Client: What is the target, and where does the binder sit?

Consultant: It is an NrdH-like glutaredoxin. The binder, a nanobody, is modelled against a patch of loops bordered by helices and strands. Structures and outcomes alike are computed predictions, with no laboratory measurement behind them.

Client: These are the sequences, each numbered sequentially rather than by an antibody scheme.

Target: MTTPITLWTKPNCVQCNAVKRRLVEGLTHQANLSPEQVKQDWQRLIELGRVQEFDLTEPEHADTLKYFKEVLGYSSAPVTEYKNSAVPDMNFPGYNPAEIDKMIERWKSDHEADAARS

Starting binder: EVQLVESGGGLVQPGGSLRLSCAASGFKFQYWYMSWVRQAPGKGLEWVSYIDEYGGTTNYADSVKGRFTISRDNSKNTLYLQMNSLRAEDTASYYCARHDQFDEDDVVWGQGTLVTVSS

Backbone model:
Amino acid sequence: MTTPITLWTKPNCVQCNAVKRRLVEGLTHQANLSPEQVKQDWQRLIELGRVQEFDLTEPEHADTLKYFKEVLGYSSAPVTEYKNSAVPDMNFPGYNPAEIDKMIERWKSDHEADAARS
Amino acid sequence: EVQLVESGGGLVQPGGSLRLSCAASGFKFQYWYMSWVRQAPGKGLEWVSYIDEYGGTTNYADSVKGRFTISRDNSKNTLYLQMNSLRAEDTASYYCARHDQFDEDDVVWGQGTLVTVSS
Repeated sequence: MTTPITLWTKPNCVQCNAVKRRLVEGLTHQANLSPEQVKQDWQRLIELGRVQEFDLTEPEHADTLKYFKEVLGYSSAPVTEYKNSAVPDMNFPGYNPAEIDKMIERWKSDHEADAARS
Repeated sequence: EVQLVESGGGLVQPGGSLRLSCAASGFKFQYWYMSWVRQAPGKGLEWVSYIDEYGGTTNYADSVKGRFTISRDNSKNTLYLQMNSLRAEDTASYYCARHDQFDEDDVVWGQGTLVTVSS
């Protein structure tokens, strides 16, 4: 069982593709992917339960948007989030390569350690 | 409550330099995308530059590229614009602006600071 990394997006999100590229390349150990390959591998990661994507501006996510804006003070898309009950939640707004890499390493540690134990 | 206060404008000769500052208060500055916008006398607003919340991504209008540098210091809640090789056409009121990517109509402006480039 995997806990996905969540990408909270908006329509016309310019930084979303940069975040997706870095997530795809880091989670799959690839480099220099074309835009089409990133799109295909992003869908595959969704199907594997490793990532998920929601439009934060949809009405059903209004409470989440309110939390990001009013409690955390975030104002830029995407918001990238990883929740694991065994560790503090991770999230950050916008394109932050260091935070993306840190989240990928934490995800791998949580799921690859579990696989080694099974 | 939310406030943006620009400073550093003045009279400068062509080829000179100025550094503008924008002091921010009333919000978590480190999580906000910021920009500089200018308005020449009798003209419309012209976007100058923007910077992401981390300082890692910057962009410039073609008219200022190579001469102006946007930067920020999140520990001081301050946005900067270093302006070098100033020209007469850079004469304008310079405003800093705070942008909400989830509500593009929600832009907060400073009061502006006047830059005059004249011999």

Do E53F, Y54P and E104Q together make the binder less effective?

Consultant: Yes, it is predicted to be less effective. In CDR2, E53 hydrogen-bonds to target S76, while Y54 bonds to the target's P93 backbone and lies against Y95 and N96. E104, in CDR3, has no steady contact. The candidate has no reliable pose, and the blame cannot be apportioned.

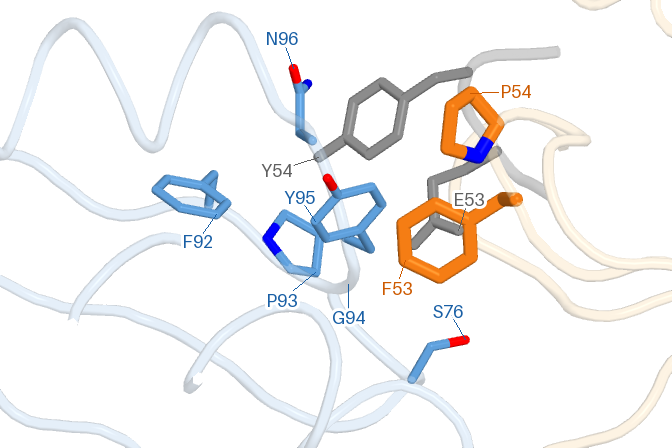
E53F and Y54P near target S76 and P93 to N96, with old side chains gray, new ones orange and target residues blue. Here and below, any dashes link polar atoms that lie close in one sampled model; a bond that most other predictions lack is treated as absent in the text.

Client: How does D100N affect recognition of the target?

Consultant: Predicted recognition suffers. D100, in CDR3, forms a salt bridge with target K69. Asparagine is similar in size but neutral and yields no dependable pose, suggesting that the charge matters.

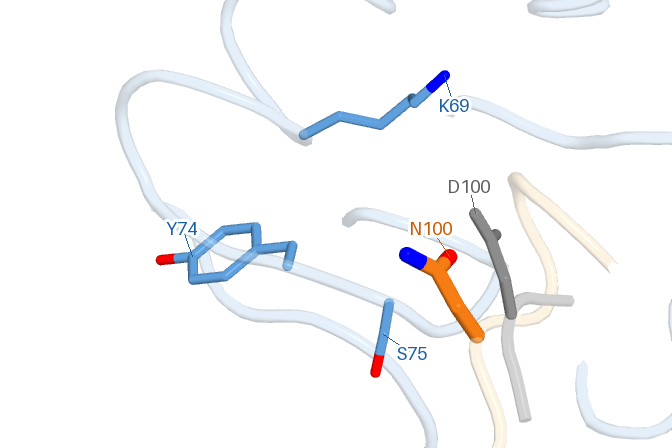
D100N beside target K69, Y74 and S75.

Client: Evaluate Y54S: better binder, worse or equivalent?

Consultant: Worse, by prediction, and its placement is uncertain. Serine keeps a hydroxyl but is probably too short to reach target P93 or cover Y95 and N96 as tyrosine does.

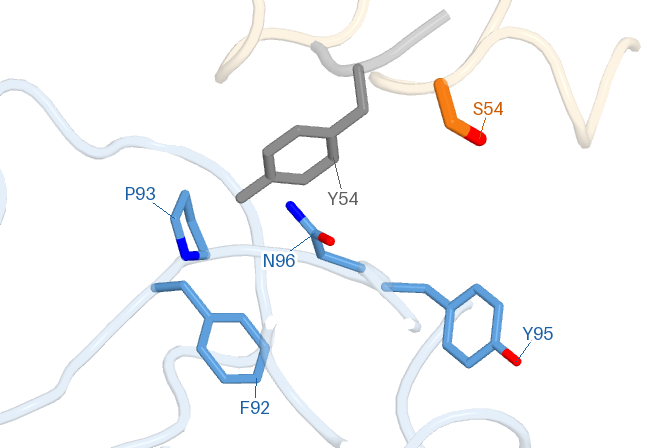
Y54S near target P93, Y95 and N96.

Client: Does Y54F weaken binding?

Consultant: Yes, weaker binding is expected, again without a trustworthy pose. Phenylalanine keeps the ring but lacks the hydroxyl, so the bond to target P93 may matter in this design.

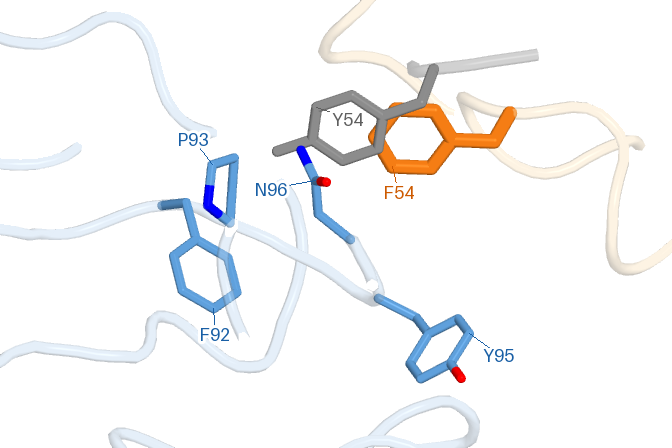
Y54F near target P93, Y95 and N96.

Client: What does E53F alone do to recognition?

Consultant: Modelled recognition suffers, and no clear pose emerges. Phenylalanine cannot replace glutamate's hydrogen bond to target S76, and its bulk may suit this loop poorly.

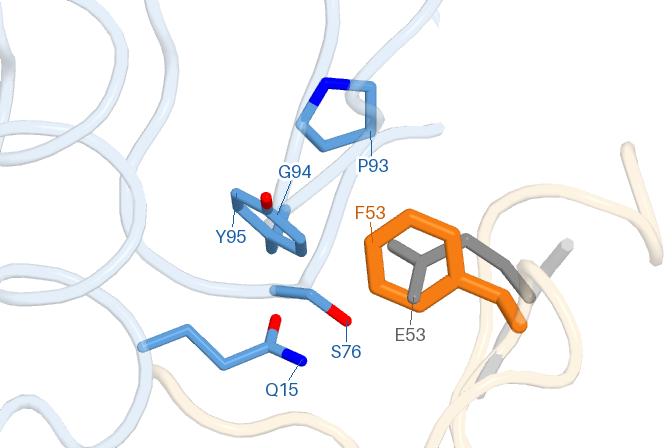
E53F beside target S76 and P93 to Y95.

Client: Is F102S better, worse or equivalent?

Consultant: It is a worse binder in the prediction. F102, in CDR3, nestles among target K10, L56, L65, K69 and S75 to A77. Serine gives no reliable placement, probably because it leaves this partly hydrophobic pocket unfilled. The starting binder remains the working design.

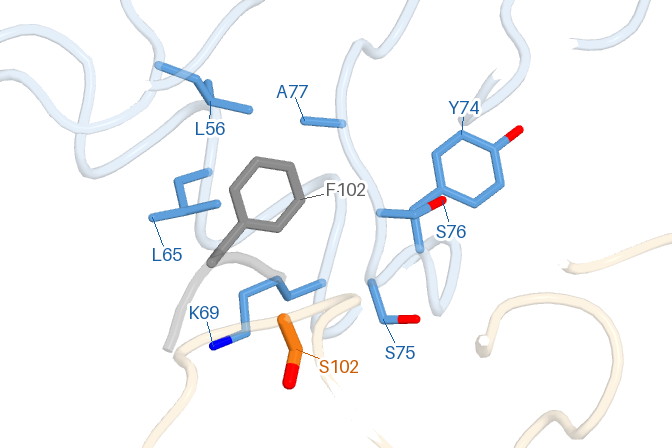
F102S laid onto the earlier design's pose, among target L56, L65, K69 and S75 to A77.

Client: Does Y31N make the binder less effective?

Consultant: No, it is predicted to be more effective. Y31, in CDR1, rests on target G73, Y74 and P93, and its backbone bonds to S75. Asparagine keeps that bond and the G73 contact and adds a hydrogen bond to G73's backbone. A small amide seems to suit this loop better than a ring. Y31N enters the working design.

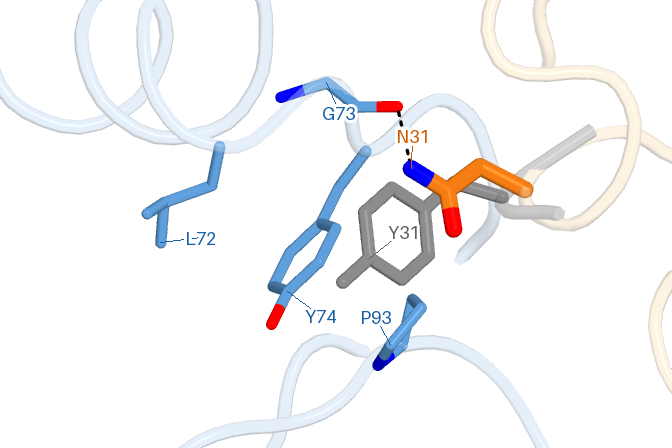
Y31N beside target G73, Y74 and P93.

Client: Help me understand K28L's effect on recognition.

Consultant: Predicted recognition is essentially the same. In the working design, K28 of CDR1 only grazes target L72, and leucine makes no lasting contact, so little seems to be at stake. K28 stays.

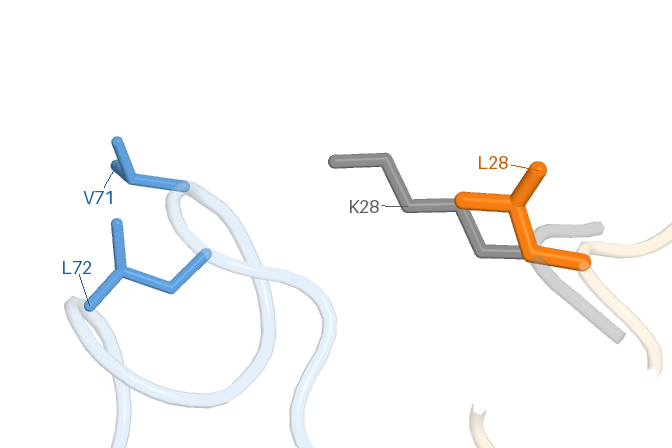
K28L near target V71 and L72.

Client: How would you rate E53N?

Consultant: A far worse binder, by prediction, with no dependable pose. Asparagine is shorter than glutamate and uncharged, so it may fail to maintain the bond to target S76 in this setting.

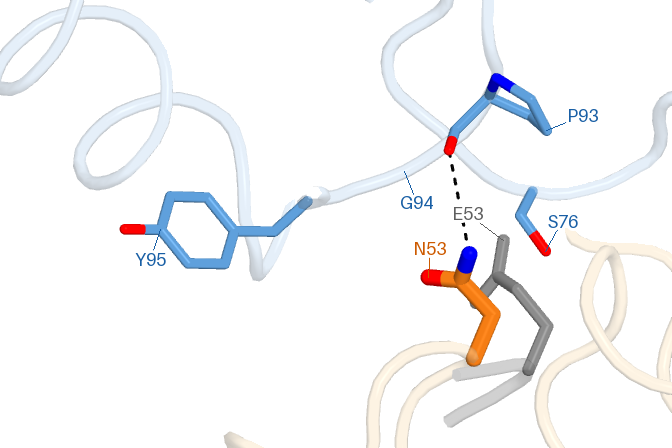
E53N beside target S76 and P93 to Y95.

Client: Does F102E reduce effectiveness?

Consultant: Yes, the computed drop is large, and the binder cannot be placed with confidence. Despite the target's nearby lysines, burying a carboxylate by L65 is probably costly. As with serine, the ring's hydrophobic packing is forfeited.

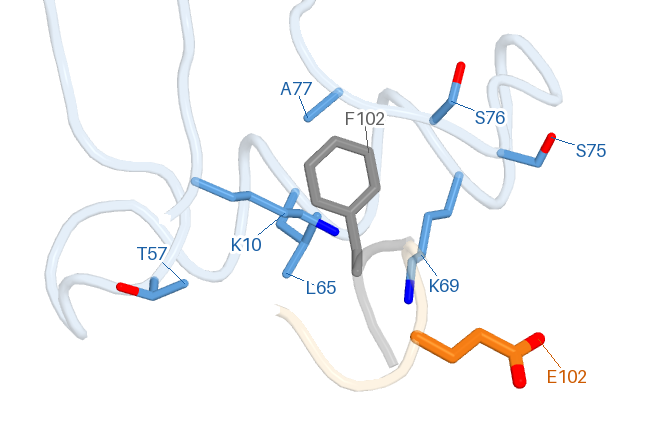
F102E among target K10, L65, K69 and S75 to A77.

Client: What happens to recognition with Y54Q?

Consultant: It is expected to suffer badly, and the pose is unresolved. Glutamine can hydrogen-bond, but its flexible chain presumably cannot reproduce tyrosine's fit against target P93, Y95 and N96.

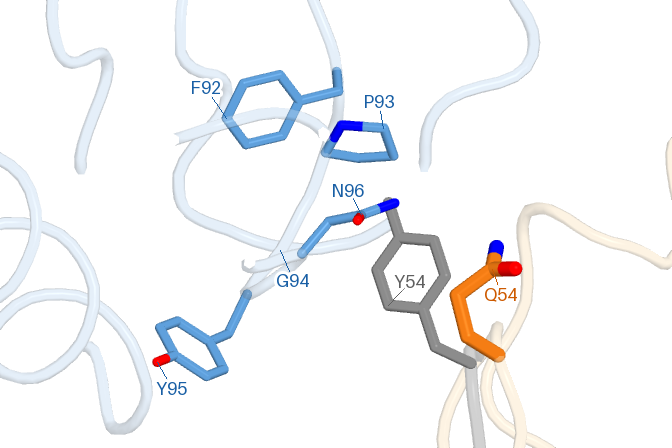
Y54Q near target P93 to N96.

Client: Evaluate E53N, G56Y and H99T together.

Consultant: A better binder, as modelled. N53 trades the hydrogen bond to target S76 for packing there and a bond to P93's backbone. In CDR2, Y56 lies on target Y95 and P97, where glycine had no steady contact. In CDR3, T99 just brushes target S75, as histidine did. Binder N31 shifts its backbone bonding from S75 to S76 and gains contact with Y74, while binder Y54 lets go of P93 and Y95.

E53N alone is far worse, so context matters. The new ring is a plausible contributor, but nothing isolates it. All three substitutions are carried forward.

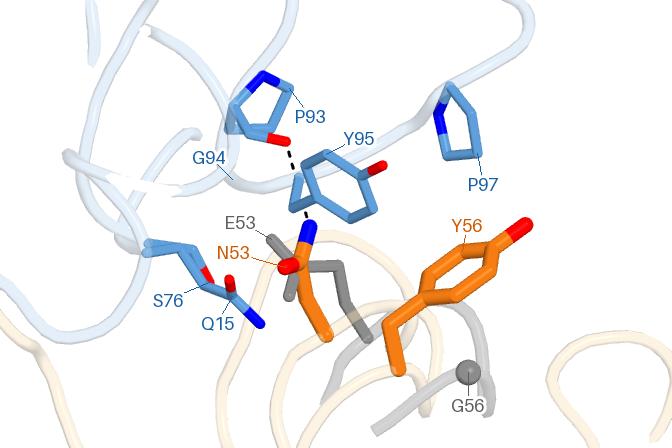
E53N and G56Y near target S76, P93, Y95 and P97.

Client: Does N53M make the binder less effective?

Consultant: Yes, far less, by prediction. Methionine touches target G94 but gives up the S76 contact and the bond to P93. Binder N31 also loses its backbone-to-backbone bond with S76 and its contact with P93, and binder D100 stops packing on S75. A polar side chain seems necessary here.

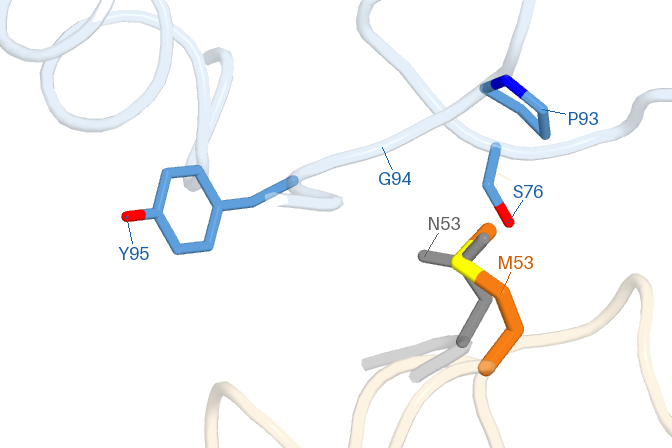
N53M beside target S76, P93 and G94.

Client: How does Y54T change recognition?

Consultant: Predicted recognition suffers greatly. Y54 now rests only on target N96. Threonine keeps that contact, touches Y95 and bonds to its backbone, but binder Y56 loses target P97. Those gains make the drop hard to explain from contacts; perhaps tyrosine helps position its neighbour.

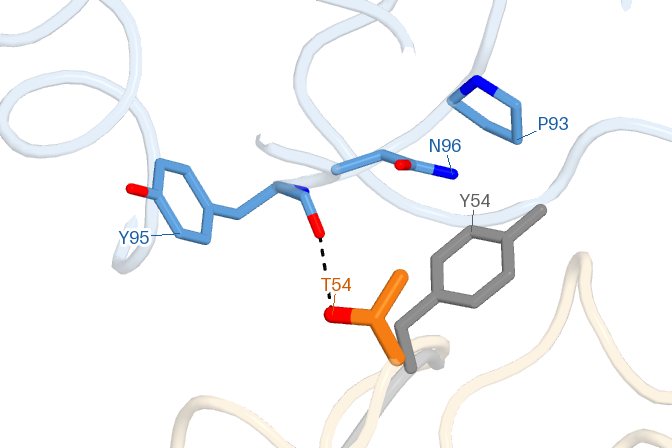
Y54T near target P93, Y95 and N96.

Client: Is T57Y in the binder better, worse or equivalent?

Consultant: Better, according to the prediction. This CDR2 threonine hydrogen-bonds to target Q15, whereas tyrosine spreads over the helical V14, Q15 and A18 and reaches Y95. Binder Y33 gains bonds to Q15 and A77's backbone. Binder D52 loses its bond to Q15, and binder Q101 its A77 bond and K10 packing. The broader coverage probably outweighs those losses. T57Y joins the working design.

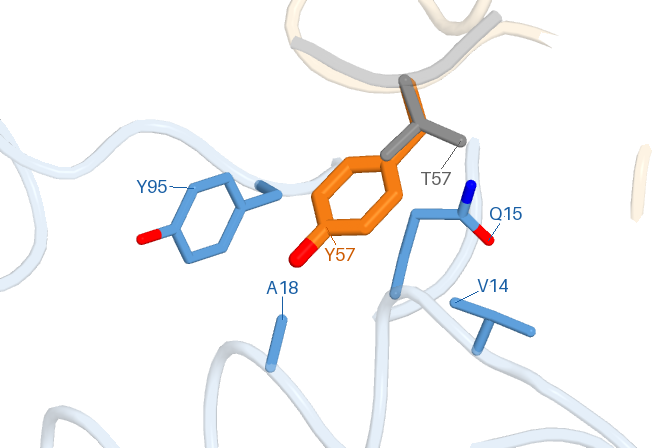
T57Y against target V14, Q15, A18 and Y95.

Client: Does D106Y weaken binding?

Consultant: Yes, it is expected to. D106, in CDR3, forms another salt bridge with target K69, while tyrosine finds no steady partner. Binder N53 swaps its P93 bond and S76 packing for an S76 bond, N31 loses a backbone bond to S76, and Q101 regains its bond to A77. The missing charge is a likely cause. D106 stays.

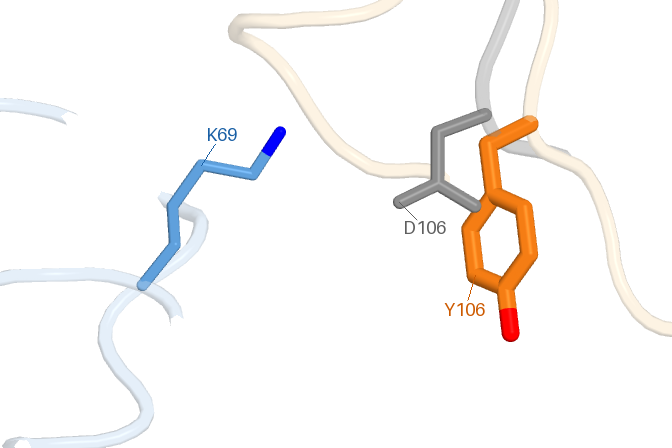
D106Y near target K69.

Client: What does E104P do to recognition?

Consultant: Modelled recognition improves, and the substitution is kept. Neither residue steadily touches the target, although binder Q101 regains packing on target K10. Proline may stiffen CDR3 helpfully, but the contacts do not establish why.

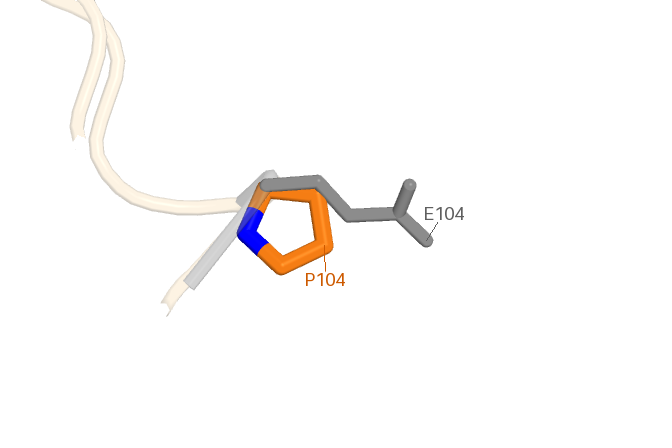
E104P, with no target residue close enough to be drawn.

Client: Which design comes out best overall?

Consultant: The one carrying Y31N, E53N, G56Y, T57Y, H99T and E104P. It is predicted to bind far better than the start, with a confidently modelled interface.

Its sequence: EVQLVESGGGLVQPGGSLRLSCAASGFKFQNWYMSWVRQAPGKGLEWVSYIDNYGYYTNYADSVKGRFTISRDNSKNTLYLQMNSLRAEDTASYYCARTDQFDPDDVVWGQGTLVTVSS

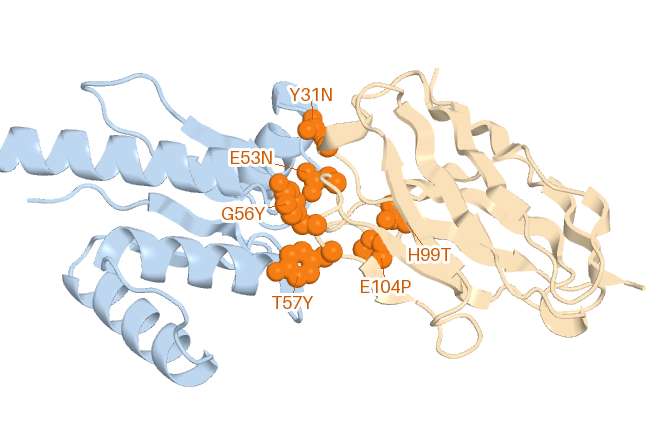
The whole final complex, with the target pale blue, the binder pale orange and side chains that differ from the start as orange spheres.

Client: What does this target want from a binder?

Consultant: In CDR3, the predictions favor phenylalanine at 102, filling the pocket by target L56, L65 and V79, and aspartates at 100 and 106, pairing with target K69. Binder Q101 bonds to target K10 and S75, and proline at 104 appears to help indirectly.

In CDR1, they favor a small amide at 31 for the target's G73 to S76 loop. Binder W32 rests on target S75, and binder Y33 joins CDR2's Y50 in bonding to target Q15.

In CDR2, they favor tyrosines at 54, 56 and 57, covering target Y95 to P97 and the helix around Q15. Position 53 suits a hydrogen-bonding side chain, with asparagine favored only alongside G56Y and H99T.

The predictions argue against hydrophobic residues at 53, replacing Y54, small polar or acidic residues at 102, and removing either negative charge facing target K69.